A phenylalanine flanked by leucines lay at the centre of a helical site on the target, a hemerythrin domain-containing protein from Streptomyces. All structures and outcomes here came from computational prediction and may not reflect real binding.

Target sequence: MGHPYRLRPFRILRSAAADRAAALREFSALLVAHSEVEEDEVHPALRRYQNVDGDDVEHGVHEHEEADEALLALLEVKDARSEEWEEKLEALVTAVNHHVDEEERPLLNDTRENVADGRRAELGKAFREARAKHLDADCGSVDHVRELVG

Starting minibinder, 94 residues: MEEIRELLEEIKRILRRYGRKGLLLEAMILIKNMLLFYIALGFINIGVKEAIKEALSEAEEKIDEEEDEDERDEIVEEAIEEIEEILEEFIESQ

This is the structural model for those sequences.
Amino acid sequence: MGHPYRLRPFRILRSAAADRAAALREFSALLVAHSEVEEDEVHPALRRYQNVDGDDVEHGVHEHEEADEALLALLEVKDARSEEWEEKLEALVTAVNHHVDEEERPLLNDTRENVADGRRAELGKAFREARAKHLDADCGSVDHVRELVG
Amino acid sequence: MEEIRELLEEIKRILRRYGRKGLLLEAMILIKNMLLFYIALGFINIGVKEAIKEALSEAEEKIDEEEDEDERDEIVEEAIEEIEEILEEFIESQ
């Protein structure tokens, strides 16, 4: 018996290449919009509070870069039913989980103690508005993700 | 409060769009990524995030065992109901 991902043969039989491609385009747009807004709006706001460790914020930025690289690798796969697609998807899942785990731990003690309720609502509004702006600009396109990776 | 309701609506949209098509793993990573933002800004806490992750994991296990598309839709809707209850209880406790 294998790892949890070996149960994916059922997924492969059920999902069409077009569904996978559509999911990836939406994925890419949402992941990129979230990352860019977090870096542009959220992290700078958190750095302004004396209790937030600058190393933790910088570490989170690094993890976004790793997720962007994994995302680009998947976006460049032409055959959505290939083993390469599954390998790159697994790498993306790993990078995103790693980012979530690494960002979550150091931020748990900082957020509710350091950000006043009114400030949180302001950041939430800025996040939603910036996210909509990035999605309207097709921020998850392969060309844009290539620019992010450099 | 508005932010938590918007989170719930986006979770519903993602699960309904992807869950029945066998793309629940993809749905789960999108949802986890969104939850990170909401935790970082203090709109939810780790307990809420863990409860939502557990509901998603249970749905994934049930869907992997279910060959019938209509039954997979029911599993997705049950997960949505559980997540809605988690978020509503959190709102009431604040």

The binder's second helix crossed this residue, target Phe27, while its first faced target Glu26, Arg128 and Arg131. Each step modified the best design so far, termed the working design.

## Step 1: Tyr18, Glu26, Leu41

Predicted binding improved with tyrosine 18, glutamate 26 and leucine 41 each changed to methionine. Position 26 exchanged a salt bridge to target Arg11 for broader packing, adding target Ala23, Leu24 and Trp85 to Phe27 and Leu89, a hydrophobic pocket probably ill suited to a carboxylate. Met18 lost tyrosine's hydrogen bond to target Glu26 but reached Phe27, and Met41 traded target Val42 for Phe127. All three were kept, their separate contributions unresolved.

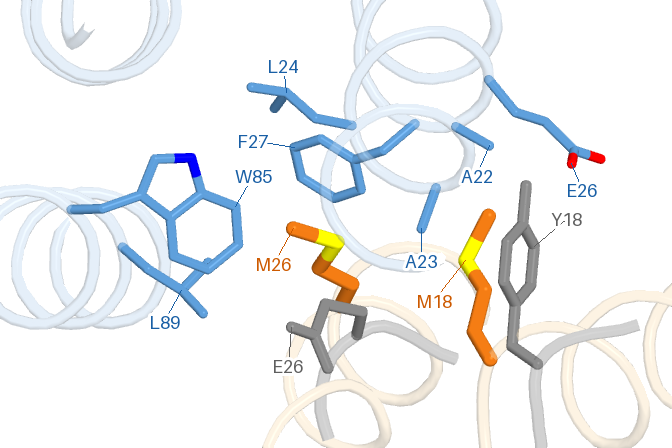
Glutamate 26 and tyrosine 18 to methionine (old side chains gray, new orange), with target Phe27, Trp85 and Leu89 (blue). Throughout, dashed lines are the polar contacts of just the one model drawn; the discussion ignores those that don't recur across predictions.

## Step 2: Leu36, Arg72

The variant carrying leucine 36 to alanine and arginine 72 to histidine was expected to bind more tightly. Ala36 gave up packing against target Val100, Glu103, Glu104 and Leu107, while position 72 lost only a marginal contact. The binder shifted, and its Lys32 hydrogen-bonded to target Asn97. Removing bulk may have let the helix settle. Both substitutions were retained.

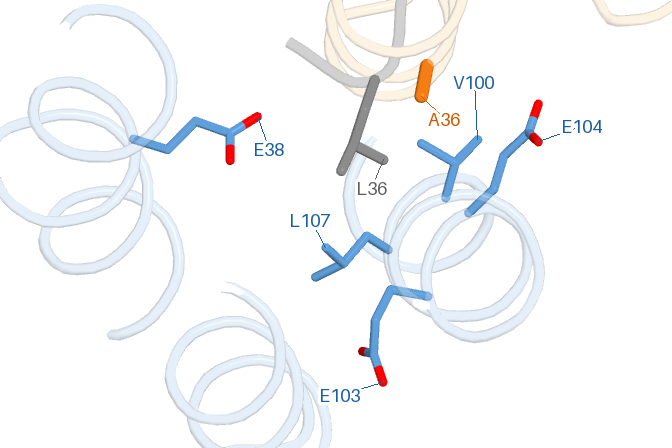
Leucine 36 to alanine, near target Val100, Glu104 and Leu107.

## Step 3: Asn33

When asparagine 33 to glutamine was introduced, modelled binding strengthened. Longer by a methylene group, glutamine stayed against target His34 and also reached Val100, apparently spanning the site better. It joined the working design.

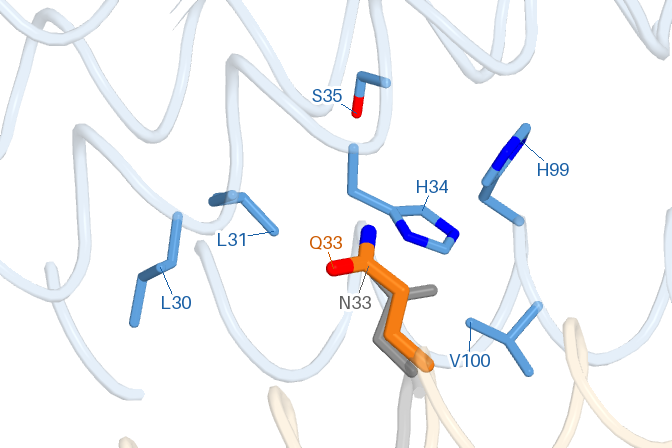
Asparagine 33 to glutamine, with target His34 and Val100.

## Step 4: Glu2, Glu3, Leu25

With glutamate 2 to phenylalanine, glutamate 3 to arginine and leucine 25 to tyrosine, computed binding trailed that of the working design. Phe2 found no stable partner, and Arg3 brought positive charge near target Arg128. Tyr25 rested on target Val93, which leucine had only grazed. Repulsion or ring bulk could have been responsible, and the set was discarded.

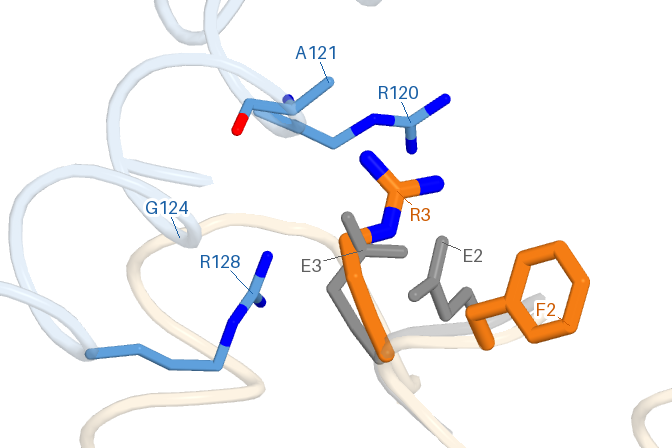
Glutamate 3 to arginine and glutamate 2 to phenylalanine, with target Ala121 and Arg128.

## Step 5: Arg13, Phe37, Asp70

Arginine 13 to glutamine, phenylalanine 37 to tryptophan and aspartate 70 to glycine together impaired predicted binding. Positions 13 and 70 lost salt bridges to target Glu26 and Arg8, respectively. Trp37 kept target His34 and Phe127 and added Val37, Glu38 and Val42, so wider contact did not ensure a gain. None was retained.

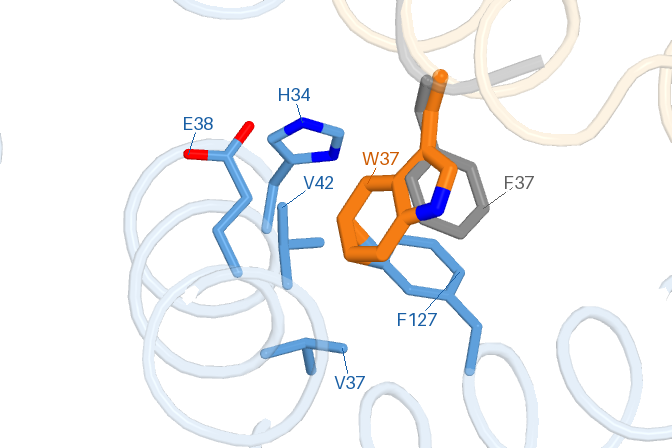
Phenylalanine 37 to tryptophan, among target His34, Val42 and Phe127.

## Step 6: Ile14, Gly42, Asp73

Isoleucine 14 to valine, glycine 42 to phenylalanine and aspartate 73 to glutamate gave a variant expected to bind more weakly. The shorter Val14 scarcely reached target Leu30, and Glu73 lost aspartate's salt bridge to target Arg11. Phe42 met target Gly124, but the binder shifted and its second helix lost some packing. Any of these might have contributed, and all were dropped.

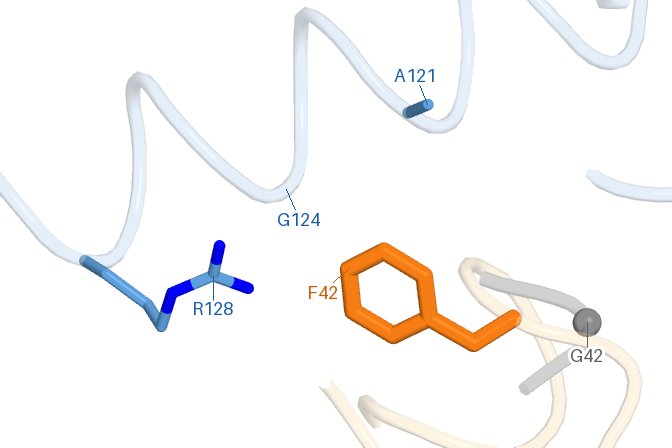
Glycine 42 to phenylalanine near target Gly124, with the old binder overlaid on the new pose.

## Step 7: Met18, Ala36

Introducing methionine 18 to glutamate and alanine 36 to serine weakened modelled binding sharply. Glu18 lost contact with target Phe27 and placed a negative charge beside target Glu26, a plausible cause. Ser36 hydrogen-bonded to target Glu104, and the pose moved. Neither was kept.

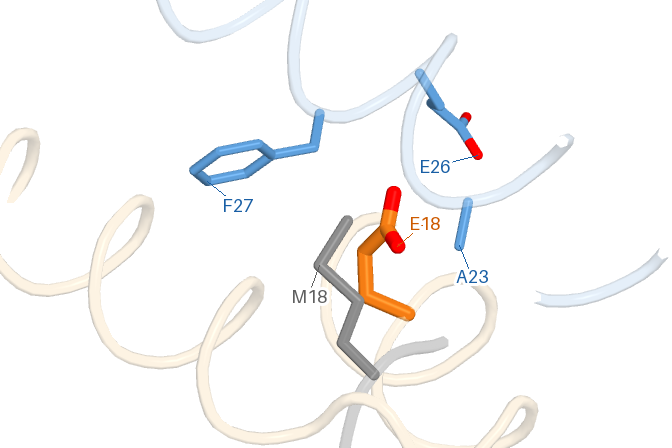
Methionine 18 to glutamate, with target Ala23, Glu26 and Phe27.

## Step 8: Phe43, Lys49

After phenylalanine 43 to glutamine and lysine 49 to phenylalanine, predicted affinity fell below that of the working design. Phe43 had lain against target Gly124, where the absent side chain presumably left room for a ring, and Lys49 had paired with target Glu104. Neither replacement held a contact, and both were discarded.

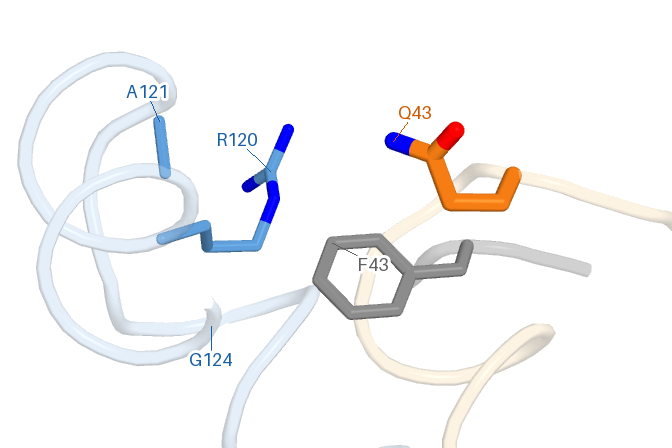
Phenylalanine 43 to glutamine, with target Arg120 and Gly124.

## Step 9: Arg17

Computed binding was preserved under arginine 17 to proline. Packing and a salt bridge with target Glu26 disappeared, while binder Leu25 settled against target Val93. The bridge may have been dispensable or its loss offset. The working design kept arginine.

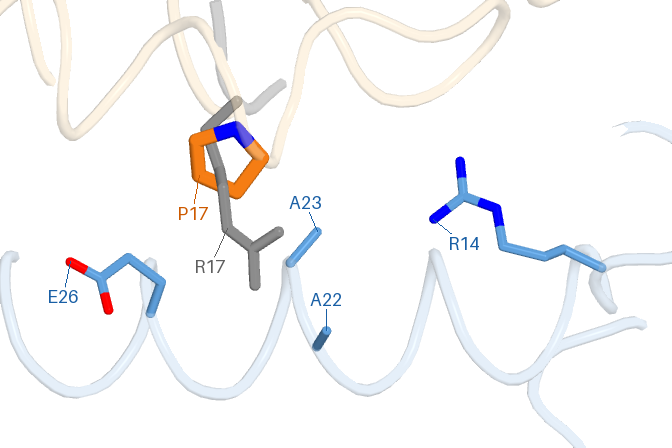
Arginine 17 to proline, near target Ala23 and Glu26.

## Step 10: Glu3, Met18, Leu23

The variant with glutamate 3 to arginine, methionine 18 to glycine and leucine 23 to tyrosine was expected to bind far more weakly. Tyr23 hydrogen-bonded to the backbone of target Asp19 and Arg20, but Arg3 faced the like charge of target Arg128, and Gly18 hardly touched target Phe27. As in step 7, losing Met18 was a likely but unisolated cause. The set was rejected.

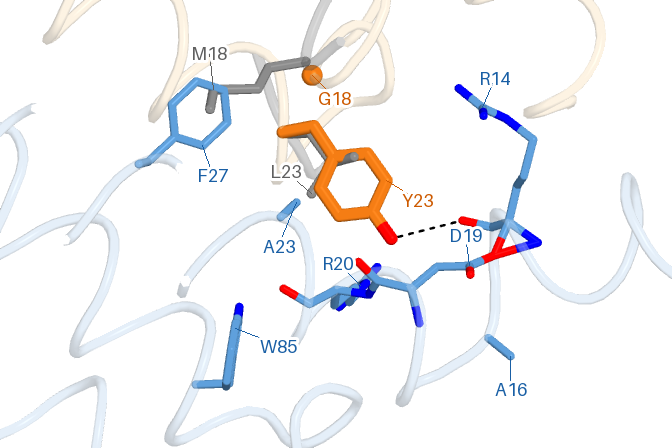
Leucine 23 to tyrosine and methionine 18 to glycine, with target Asp19, Arg20 and Phe27.

## Step 11: Ala36

When alanine 36 to methionine was introduced, predicted binding weakened. Alanine by now rested against target Glu104, and methionine additionally reached Val100, as the original leucine had. Together with step 2, this suggested that bulk here hindered the helix's approach. Alanine stayed.

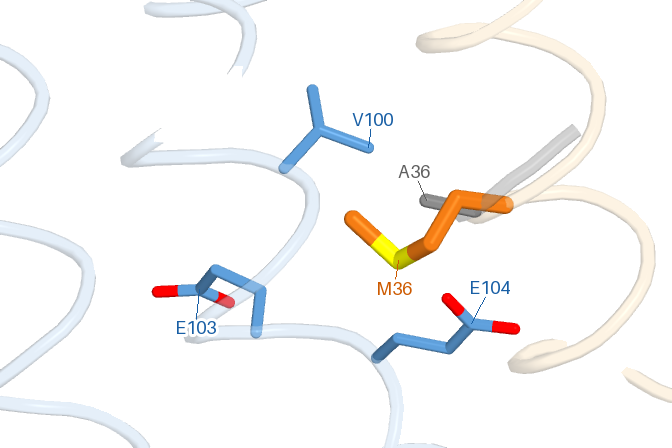
Alanine 36 to methionine, beside target Val100 and Glu104.

## Step 12: Leu25, Ala40

With leucine 25 to tyrosine and alanine 40 to valine, modelled binding lagged behind that of the working design. Tyr25 only brushed target Val93. Val40 packed more firmly on target Thr111, but binder Ile29 lost target Asn97, perhaps because the added bulk disturbed the helix. Neither was adopted.

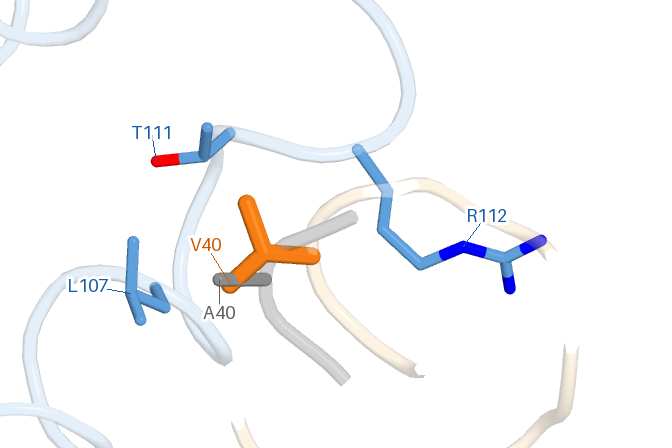
Alanine 40 to valine, with target Leu107 and Thr111.

## Step 13: Leu25

Predicted binding was impaired by leucine 25 to phenylalanine. Leucine had lightly touched target Leu89, Glu90 and Val93, whereas the ring leaned on Val93. These contacts did not explain the loss, although both tyrosine-bearing variants had also fared worse. Leucine remained.

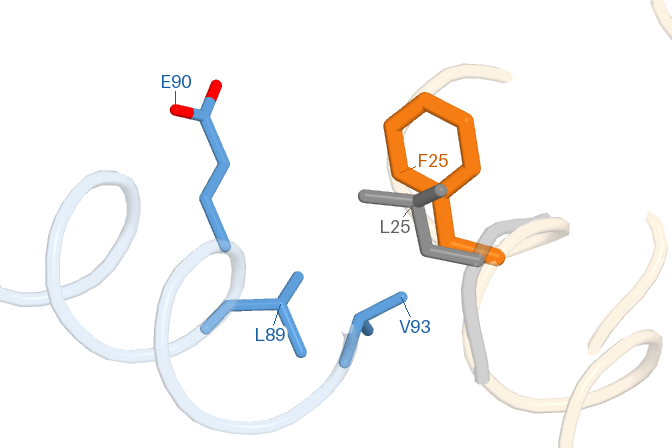
Leucine 25 to phenylalanine, with target Leu89, Glu90 and Val93.

## Step 14: Asp70

The aspartate 70 to asparagine variant was expected to bind about as tightly as the working design, and was not adopted. The neutral amide lost the salt bridge to target Arg8, implying that this peripheral pair mattered little and that its loss was unlikely to explain step 5.

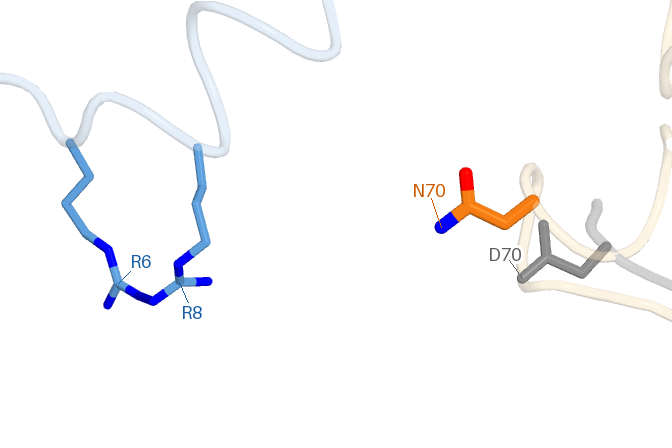
Aspartate 70 to asparagine, with target Arg6 and Arg8.

## Step 15: Ile29, Ala40

Introducing isoleucine 29 to valine and alanine 40 to glycine improved computed binding. Val29 kept target Phe27, Val96 and Asn97 and, like binder Leu25, gained packing on target Val93. Position 40 still only skimmed target Thr111. Smaller side chains may have allowed a closer fit, though neither was tested alone. Both were carried forward.

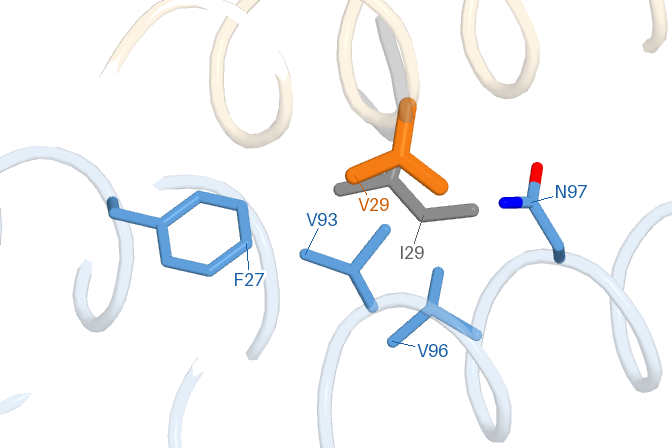
Isoleucine 29 to valine, among target Phe27, Val93, Val96 and Asn97.

## Step 16: Arg13, Arg17, Tyr38

With arginine 13 to tyrosine, arginine 17 to asparagine and tyrosine 38 to glutamate, predicted binding resembled that of the working design. Asn17 lost the salt bridge to target Glu26, while Tyr13 hydrogen-bonded to that glutamate and met target Tyr5, possibly compensating. Position 38 made no lasting contact in either form. The set was not kept.

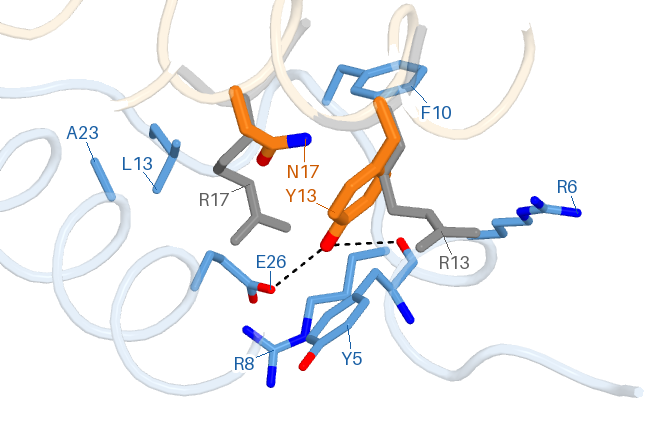
Arginine 17 to asparagine and arginine 13 to tyrosine, with target Tyr5 and Glu26.

## The design and its interface

The best design came from step 15 and also carried the substitutions of steps 1, 2 and 3. It was predicted to bind far better than the start, through a confidently modelled interface.

Final sequence: MEEIRELLEEIKRILRRMGRKGLLLMAMVLIKQMLAFYIGMGFINIGVKEAIKEALSEAEEKIDEEEDEDEHDEIVEEAIEEIEEILEEFIESQ

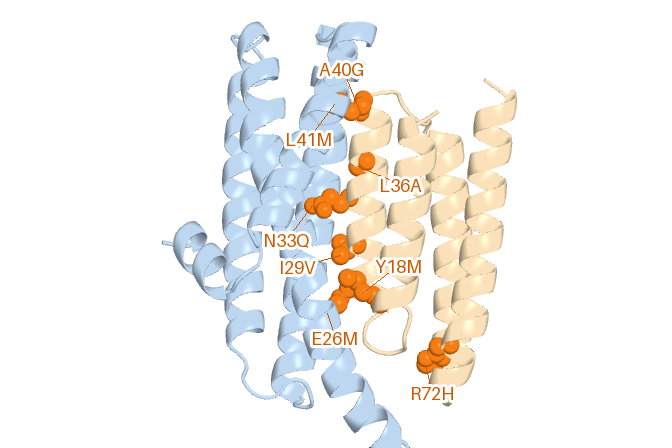
The final complex, with the target pale blue, the binder pale orange and side chains differing from the start as orange spheres.

The predictions favored a nonpolar core of binder Met18, Met26, Val29 and Leu30 around target Phe27, extended by Gln33 and Phe37 against target His34. At the edges, the favored design placed Met41 on target Leu123 and Phe43 on target Gly124. Binder Lys32 and Lys49 paired with target Asp101 and Glu104, and binder glutamates 3, 6 and 10 with target Arg128 and Arg131, whereas the salt bridges from positions 17 and 70 appeared dispensable.

Small residues at binder positions 36 and 40 were preferred. The predictions argued against aromatic rings at 25, bulk at 36 and, on the evidence of combined substitutions, arginine at 3 and especially glutamate or glycine at 18.